# Substitutions in an antibody Fv against an anti-sigma factor antagonist

The target was an anti-sigma factor antagonist from Petrotogaceae.

Target sequence: MEIVLNEVEGKKIIKISGEIDMSNIKEVKEKILDLKLSEMILDFKDVSYLDSSGIGMLISLHKTAQLKSGSLEIINIEEKIRKLFEMVGLDKILNIK

Starting Fv, numbered sequentially along each chain: VH: EVQLQQSGAEIVRSGASVKLSCAASGFRLIEAQLHWVKQRPEQGLEWIGWINLEFDFMAYAPKFQGKATMTADTSSNTAYLQLSRLTSEDTAVYFCNGERHLSENQILDYWGQGTTLTVSS VL: DVLMTQTPLSLPVSLGDQASISCRSSQSLLSSVGNDKLEWYLQKPGQSPKLLIYKAKNRFSGVPDRFSGSGSGTDFTLKISRVEAEDLGVYYCFQSRGKTATFGGGTKLEIK

In silico complex, binder last:
């Protein structure tokens, strides 16, 4: 699992690669928050696995962003993960593109 | 056997609060997306809100913000709807509805029998 | 909020007739994964609502094939090919595409 901060056309984008599960969820969340971005954009193009702990992390990041008047956006989500989000209702809560 | 069993009819004075219950059997409530629905006498259905217990998030219809509070106790497998500052407009039947998504193409849908609330002056 | 408009409000029929009920939404109900987030319910007198159709077109388990749903986006139709006595009651459309959900105003299917 790897986290890289990129800049594309003046936007800072947090690229996440690999699997997100219980074994690494705390580290993943801490690394994202340590970037101290009020507007967080997560690029999921190379995320190969996401379980319920990963979903919980995304909800936690979203709530943190709301408390700080910032935002969370998730981009490049595979169709399989999009369908999972729709089944659980997360597409109504999270900003997903 | 799968069932949503709601609490019995209530008569409550205007200005008070009430807490209605919806107990699940045959499935774990945490596995469902739970909705609450209001129906005034001779009127249509009104959506109050929904709660996802697995991921601990919810939404209320704007009309019910500050009026209704949805909670649940997963250890007793029971959901609750609390209504505050009751008026005659709150006299209605209240339904709970549990929806479970087993797959992309398979859903299960269960309704409680409804609880009649009468608000007296 | 998404507004849901049902027509007609009342639909008198004879048994064996075809019935058609319309539902329109103020916003598209088509999700990003291609699902129309529109359901149809029947409520018989003194009973809880029962699901008939989900995703605009899919019959729920145990629903007779004389019920069919059609439409996409903002315009939806429920059809009953041959009305039977057990079909009488009030029909509601329901959207769950938005952050908050909305019922239509209802259509009462009743005997002439």
């Amino acid at each position: 699992m790897e986290i890289v901060l990129n800049e594309v056309e003046g936007k800072k984008i947090i690229k996440i690669s690999g699997e997100i599960d219980m074994s690494n969820i705390k580290e993943v969340k801490e690394k994202i928050l340590d970037l101290k971005l009020s507007e967080m954009i997560l690029d999921f193009k190379d995320v190969s696995y996401l379980d319920s702990s990963g979903i919980g992390m995304l909800i936690s990041l979203h709530k943190t962003a709301q408390l700080k008047s910032g935002s969370l956006e998730i981009i490049n989500i595979e169709e399989k993960i999009r369908k999972l989000f729709e089944m659980v209702g997360l597409d109504k809560i999270l900003n997903i593109k | 056997e799968v069932q949503l069993q709601q609490s019995g009819a209530e008569i409550v004075r205007s200005g008070a609060s009430v807490k209605l219950s919806c107990a699940a059997s045959g499935f774990r409530l945490i596995e469902a997306q739970l909705h609450w629905v209001k129906q005034r006498p001779e009127q249509g259905l009104e959506w109050i809100g929904w709660i996802n217990l697995e991921f601990d998030f919810m939404a209320y219809a704007p009309k019910f913000q500050g009026k209704a509070t949805m909670t649940a106790d997963t250890s007793s497998n029971t959901a609750y709807l609390q209504l505050s500052r009751l008026t005659s407009e709150d006299t209605a039947v209240y339904f709970c509805n549990g929806e479970r998504h087993l797959s992309e193409n398979q859903i299960l849908d269960y309704w409680g029998q409804g609880t009649t609330l009468t608000v007296s002056s | 909020d998404v507004l849901m408009t049902q027509t007609p409000l009342s639909l008198p029929v004879s048994l064996g007739d075809q019935a058609s009920i319309s539902c329109r939404s103020s916003q598209s109900l088509l999700s990003s994964v291609g699902n129309d987030k529109l359901e149809w319910y029947l409520q018989k007198p003194g009973q809880s609502p029962k699901l008939l159709i989900y995703k605009a077109k899919n019959r729920f388990s145990g629903v007779p094939d004389r019920f069919s749903g059609s439409g996409s986006g903002t315009d939806f139709t429920l059809k009953i090919s041959r009305v039977e006595a057990e079909d009488l009651g009030v029909y509601y459309c329901f959207q769950s595409r938005g952050k908050t959900a909305t019922f239509g105003g209802g259509t009462k299917l009743e005997i002439k």

All structures and binding effects described here were computed, and none was measured.

## Heavy Q33G, heavy N52V and light K99E

In the starting Fv, the first baseline, heavy Q33 and N52 hydrogen-bonded to the backbone of target M87 and V88, respectively, while light K99 grazed target K92. Predicted affinity fell sharply. The mutant could not be placed reliably on the target, plausibly because neither glycine nor valine has a side chain able to make those bonds.

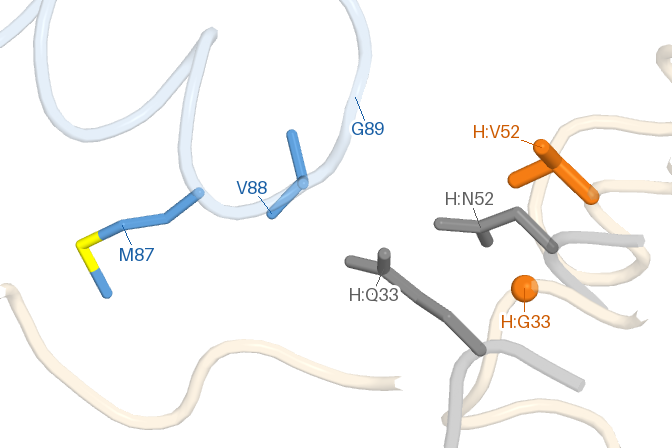
Heavy Q33G and N52V beside target M87, V88 and G89, with old side chains in gray, new ones in orange and target residues in blue. The close-ups each come from a single predicted structure, whose polar contacts are dashed; the discussion ignores those that don't recur across predictions.

## Heavy W50N, heavy F55Y and light K99Q

Heavy W50 lay against target G89 and K92, heavy F55 against target S52, I55, I59 and V88, and light K99 at the edge of target K92. These substitutions were predicted to destabilize the complex severely, and no dependable binding mode emerged. Losing the broad indole or pushing a hydroxyl into a mostly nonpolar patch could each have contributed.

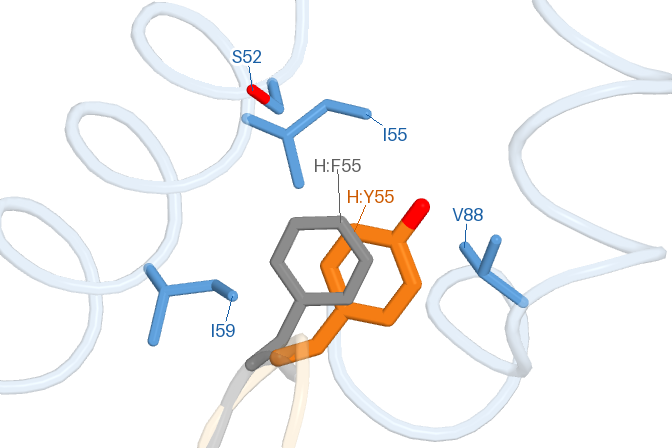
Heavy F55Y, superimposed on the baseline pose, with target S52, I55, I59 and V88.

## Heavy F55M, light K37H and light R97Y

Heavy F55 covered the patch around target I55, light K37 formed a salt bridge with target E86, and light R97 brushed target D91 and K92. The combination was expected to hurt binding greatly. Its geometry was uncertain, but methionine lacks the flat ring of phenylalanine, and the shorter, mostly neutral histidine would probably not sustain the salt bridge.

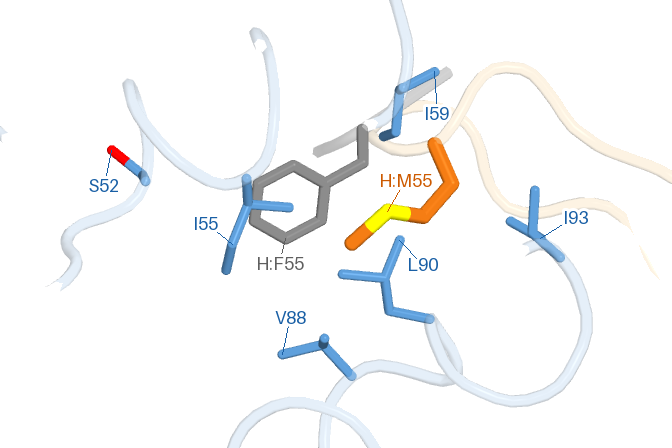
Heavy F55M among target S52, I55, I59, V88, L90 and I93.

## Heavy W50Y, light S31E and light N35I

Light S31 and N35 both hydrogen-bonded to target E86, and heavy W50 rested on target G89 and K92. A large fall in predicted affinity followed, with no trustworthy model of the complex. Glutamate may have repelled target E86, and the isoleucine side chain could not bond to it, although the smaller ring at heavy 50 may also have mattered.

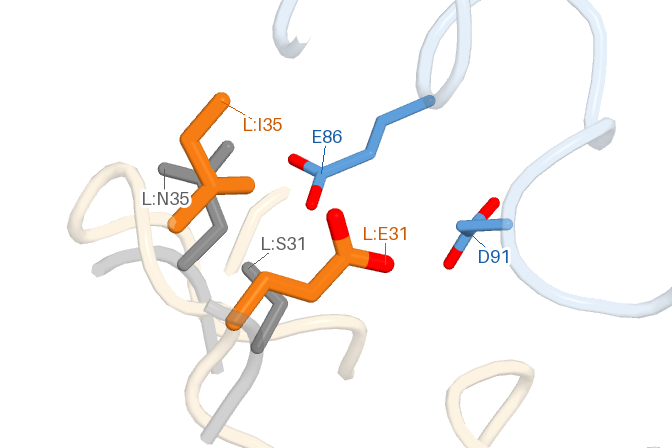
Light S31E and N35I near target E86 and D91.

## Heavy H101W, heavy E104L and light S32I

Heavy E104 packed against target K83 and formed a salt bridge with it. Heavy H101 only skimmed target M87, as light S32 did target R82. The mutant was predicted to stabilize the complex and became the baseline.

Heavy L104 now lay across target K83, E86 and M87, while heavy W101 remained marginal. Light I32 packed against target R82, D91 and I96 and made a backbone hydrogen bond to R82; heavy W50 also reached target I93. Broader nonpolar packing, including against the carbon stems of charged side chains, probably outweighed the lost salt bridge, though no single substitution could be credited.

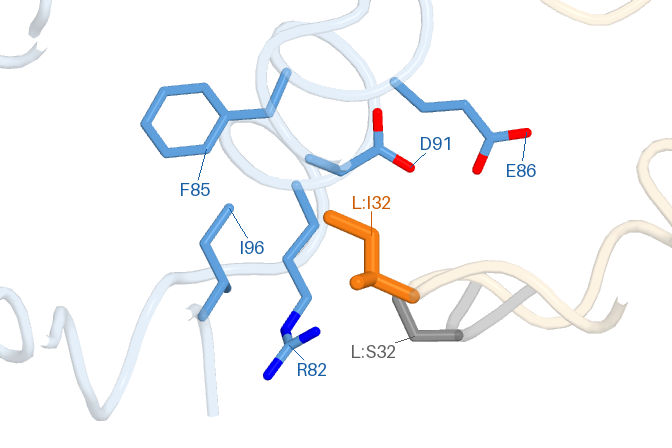
Light S32I with target R82, F85, E86, D91 and I96.

## Heavy D56G, heavy L102M and light S31G

Heavy D56 made a backbone hydrogen bond to target K63, heavy L102 grazed target M87, and light S31 bonded to target E86. Predicted affinity fell, and the baseline was kept.

The heavy-chain contacts persisted, but light G31 had no lasting partner and light N35 also lost its bond to target E86. Light V33 and K37 gained packing against that glutamate, and light K37 a salt bridge to target D91. These gains apparently did not replace the lost hydrogen bonds.

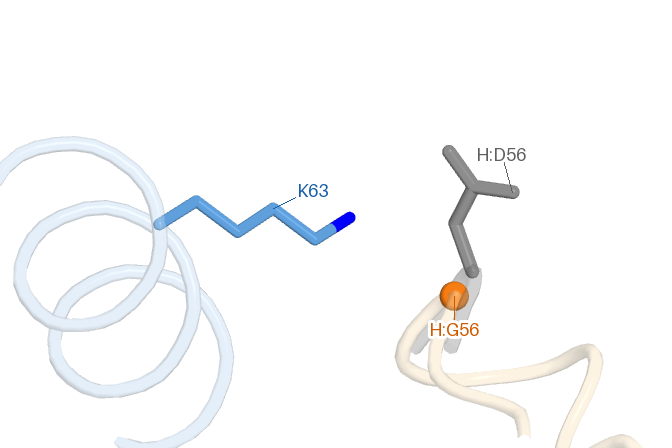
Heavy D56G beside target K63.

## Heavy S103R, heavy L104V and light R97Y

Heavy L104 covered target K83, E86 and M87, whereas heavy S103 made only glancing contact with target M87, and light R97 with target D91 and K92. Together the substitutions were expected to hurt badly, and the Fv found no well-defined placement. Valine may have been too short or arginine too bulky, but this mutant could not separate the effects.

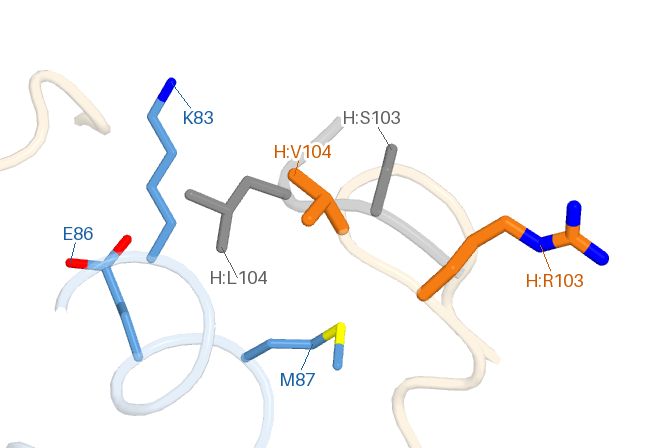
Heavy L104V and S103R with target K83, E86 and M87.

## Heavy S103N

Heavy S103, at the fringe of target M87, was replaced alone. Predicted affinity was essentially unchanged, and serine stayed. Asparagine made the same faint contact, suggesting that another small, neutral polar residue fitted here without adding anything.

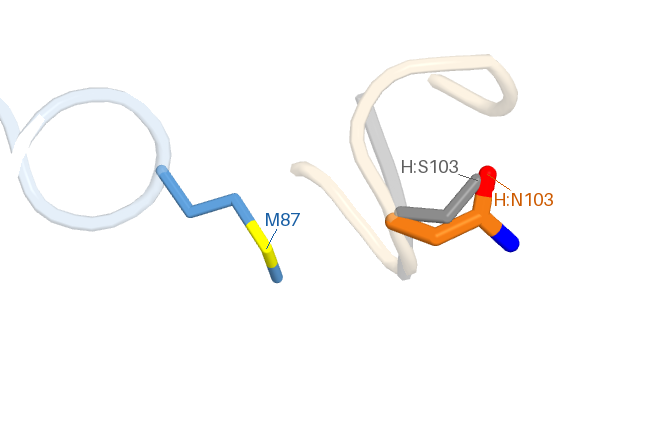
Heavy S103N beside target M87.

## Heavy L102F, light V33K and light K99W

In the baseline, heavy L102 brushed target M87, light V33 rested on target R82 and K83, and light K99 lay against target I93. Strong destabilization of the complex was predicted, and no new contacts could be assigned reliably. Lysine at light 33 may have been repelled by its basic neighbors on the target, and the larger aromatics may have crowded the interface.

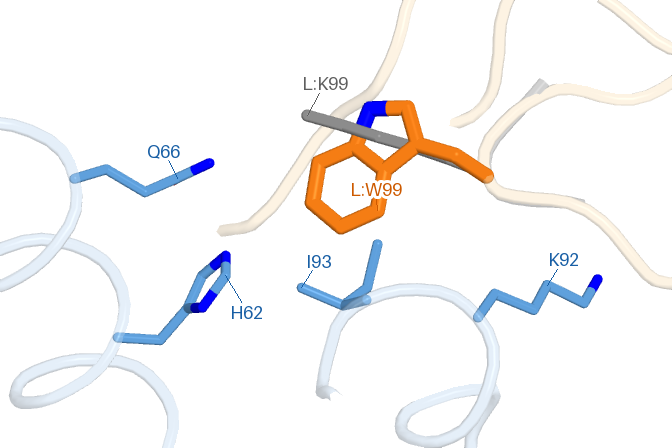
Light K99W, overlaid on the baseline pose, with target H62, Q66, K92 and I93.

## Heavy S103R

Arginine alone replaced heavy S103, which scarcely reached target M87. Predicted affinity dropped steeply. Heavy R103 held no persistent target contact, so the contacts did not explain the size of the loss. Because asparagine was tolerated, arginine's length or positive charge was a plausible cause. This substitution could have sufficed to spoil the earlier mutant containing heavy L104V and light R97Y.

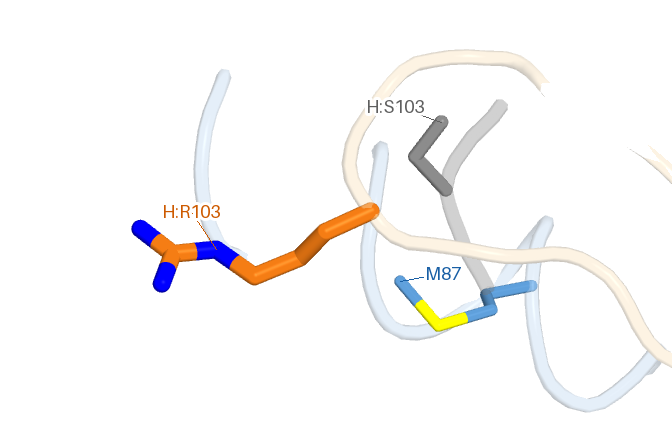
Heavy S103R beside target M87.

## Heavy L104F

Heavy L104 spanned target K83, E86 and M87. Phenylalanine was expected neither to help nor to hurt, and leucine was retained. The ring covered the same residues, suggesting that this surface accepted either large hydrophobic side chain and that extra bulk found nothing more to bury.

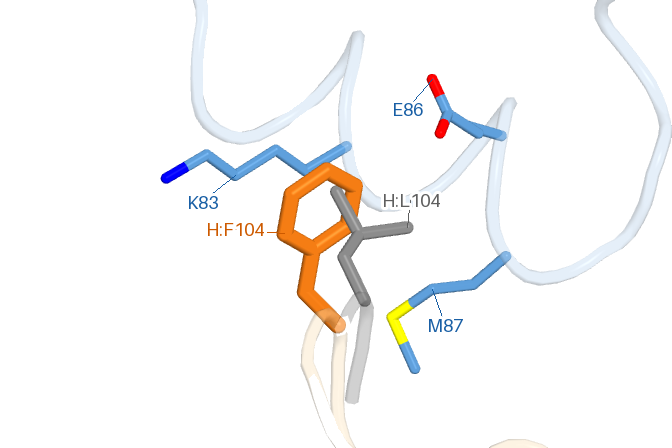
Heavy L104F with target K83, E86 and M87.

## Light S96D

Light S96 met target K92 through a backbone hydrogen bond. With aspartate, predicted affinity rose, and the mutant became the baseline. Light D96 formed a salt bridge with the same lysine. As the only substitution, it accounted for the gain, most likely by placing a negative charge within reach of the lysine's amino group.

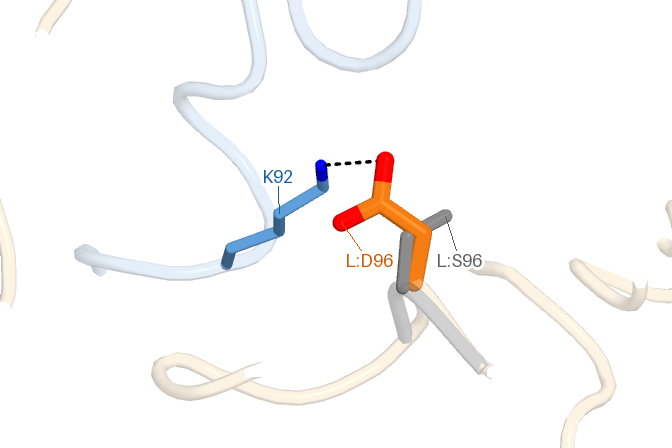
Light S96D beside target K92.

## Heavy F57D, light D96Q and light K99D

Heavy F57 sat among target I59, G89, L90 and I93, light D96 paired with target K92, and light K99 leaned on target I93. The mutant was predicted to destabilize the complex greatly and had no credible bound arrangement. Burying a carboxylate in the nonpolar site of heavy F57 was probably costly. In addition, glutamine could not keep the salt bridge, and aspartate lacked lysine's long carbon stem.

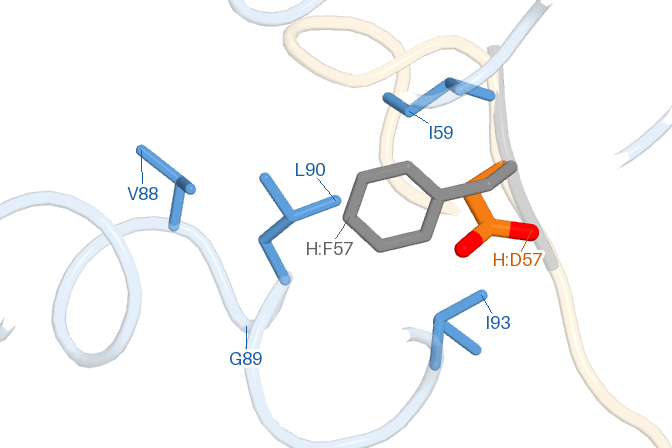
Heavy F57D, superimposed on the baseline pose, with target I59, V88, G89, L90 and I93.

## Heavy E54R, light V33T and light K57T

Light V33 packed against target R82 and K83, while heavy E54 and light K57 had no regular target partner. Predicted affinity held about level, leaving the baseline in place.

Light T33 kept that packing and added packing, backbone and side-chain hydrogen bonding with target E86. Heavy R54 grazed target V88, and light T57 stayed free. Heavy F55 traded target S52 for L90, and heavy W50 and F57 lost target G89. These shifts may have cancelled out or simply mattered little.

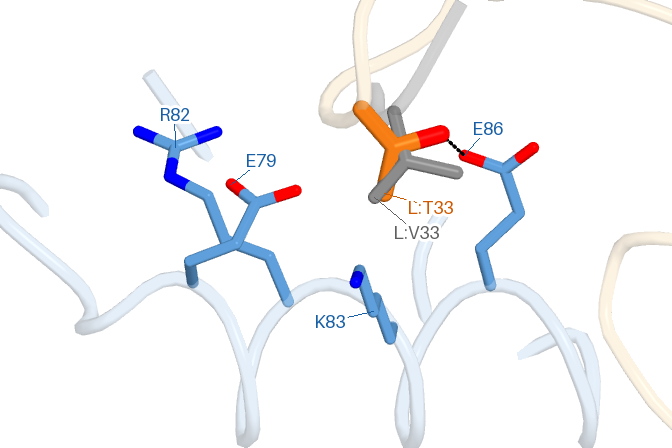
Light V33T with target E79, R82, K83 and E86.

## Light V33T

Light V33, resting on target R82 and K83, was next changed by itself. The predicted stability of the complex was about the same, and the substitution was not adopted. Threonine again packed against and hydrogen-bonded to target E86. The new bonds may only have repaid the cost of stripping water from the polar groups.

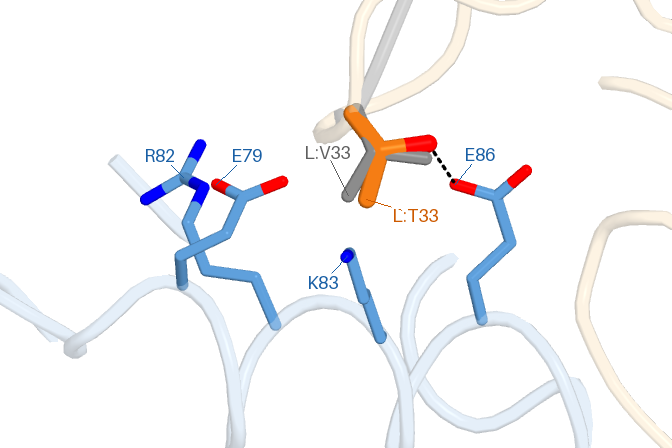
Light V33T alone, near target E79, R82, K83 and E86.

## Heavy F57L, heavy I107V and light K37M

Heavy F57 contacted target I59, G89, L90 and I93, light K37 bridged to target E86, and heavy I107 had no stable target contact. This set was expected to hurt severely, and the binding mode was unresolved. Leucine kept the hydrophobicity but not the ring, and methionine kept roughly the length but not the charge; either loss could have been responsible.

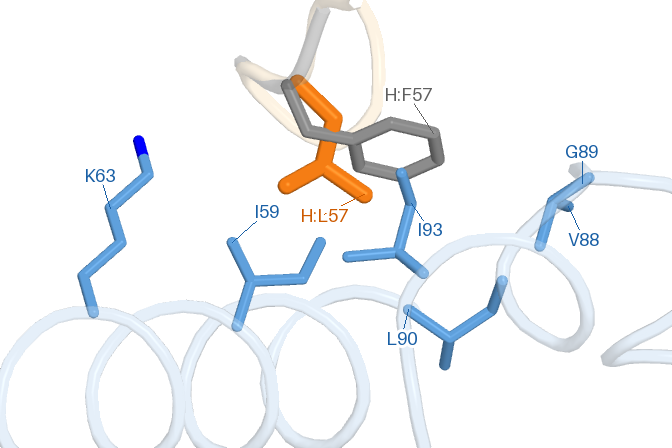
Heavy F57L, overlaid on the baseline pose, with target I59, K63, V88, G89, L90 and I93.

## Light V33T, light A56G and light G98T

Light V33 lay on target R82 and K83, light A56 made no sustained target contact, and light G98 skimmed target K92. The combination was expected to help and was carried forward as the baseline.

Light T33 engaged target E86 as before, light G56 remained out of contact, and light T98 still only grazed target K92. Since light V33T alone had been neutral, the gain presumably required one or both of its companions, perhaps through loop conformation. The contacts did not explain it.

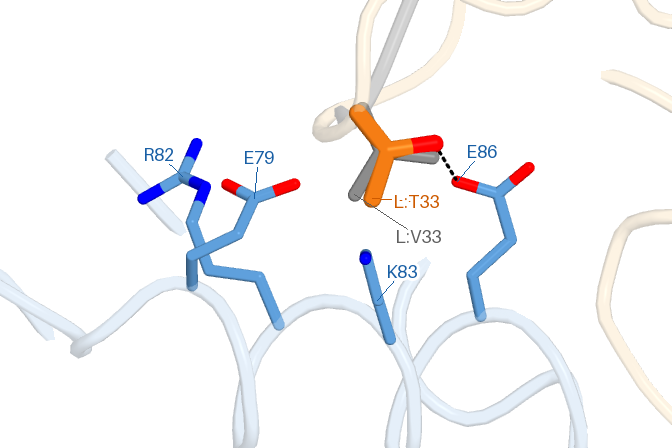
Light V33T in this mutant, with target E79, R82, K83 and E86.

## Light L30I

Light L30 had no consistent contact with the target. Predicted affinity showed no clear change, so leucine was kept. Isoleucine likewise stayed out of the interface, although light N35 lost its hydrogen bond to target E86. The glutamate's remaining partners may have made that bond dispensable.

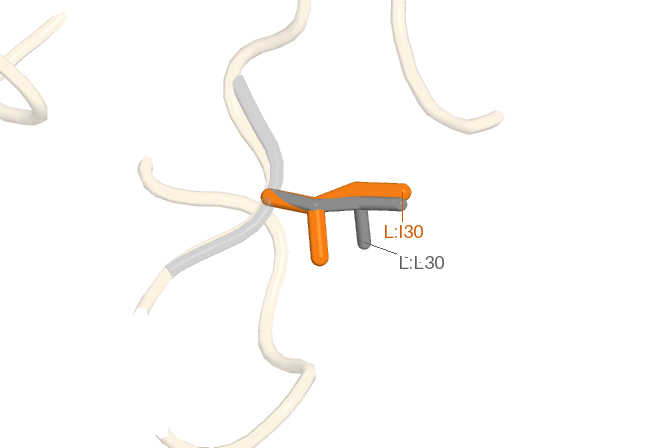
Light L30I, with no target residue near enough to be drawn.

## The final design

The best design combined heavy H101W and E104L with light S32I, V33T, A56G, S96D and G98T. Its predicted affinity was far above that of the starting Fv, and its interface was modelled with confidence.

Final Fv: VH: EVQLQQSGAEIVRSGASVKLSCAASGFRLIEAQLHWVKQRPEQGLEWIGWINLEFDFMAYAPKFQGKATMTADTSSNTAYLQLSRLTSEDTAVYFCNGERWLSLNQILDYWGQGTTLTVSS VL: DVLMTQTPLSLPVSLGDQASISCRSSQSLLSITGNDKLEWYLQKPGQSPKLLIYKGKNRFSGVPDRFSGSGSGTDFTLKISRVEAEDLGVYYCFQDRTKTATFGGGTKLEIK

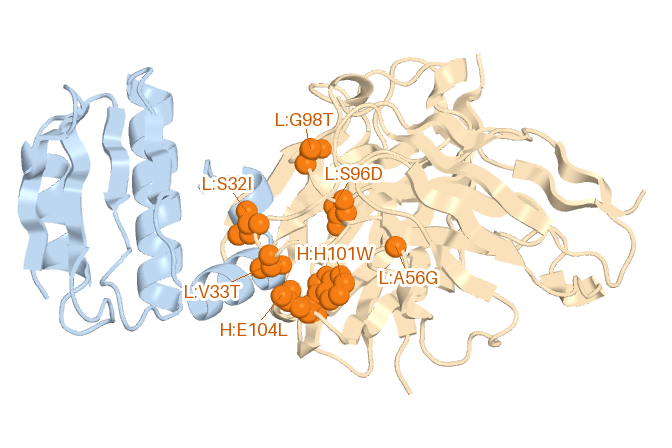
The final complex, with the target in pale blue, the Fv in pale orange and side chains that differ from the start as orange spheres.

## What the predictions favored

The predictions favored aromatic residues at heavy 50, 55 and 57 over the largely nonpolar surface around target I55, I59, V88, L90 and I93, with the amides of heavy Q33 and N52 bonding to the target backbone at M87 and V88. Leucine or phenylalanine suited heavy 104, across target K83, E86 and M87. Heavy W101 on target M87 and light I32 on target R82, D91 and I96 extended the final packing.

The favored polar arrangement surrounded target E86 with hydrogen-bond donors at light 31 and 35 and a lysine at light 37, with threonine or valine acceptable at light 33. Heavy D56 paired with target K63 in the final model. Aspartate at light 96, facing target K92, gave the only predicted gain traced to a single substitution.

The clearest thing to avoid was arginine at heavy 103. On the evidence of combined substitutions only, the predictions also disfavored shrinking the heavy-chain aromatics or making them more polar, removing the backbone-binding amides, stripping target E86 of its partners, and placing an acid at light 31 or a base at light 33 beside like charges on the target.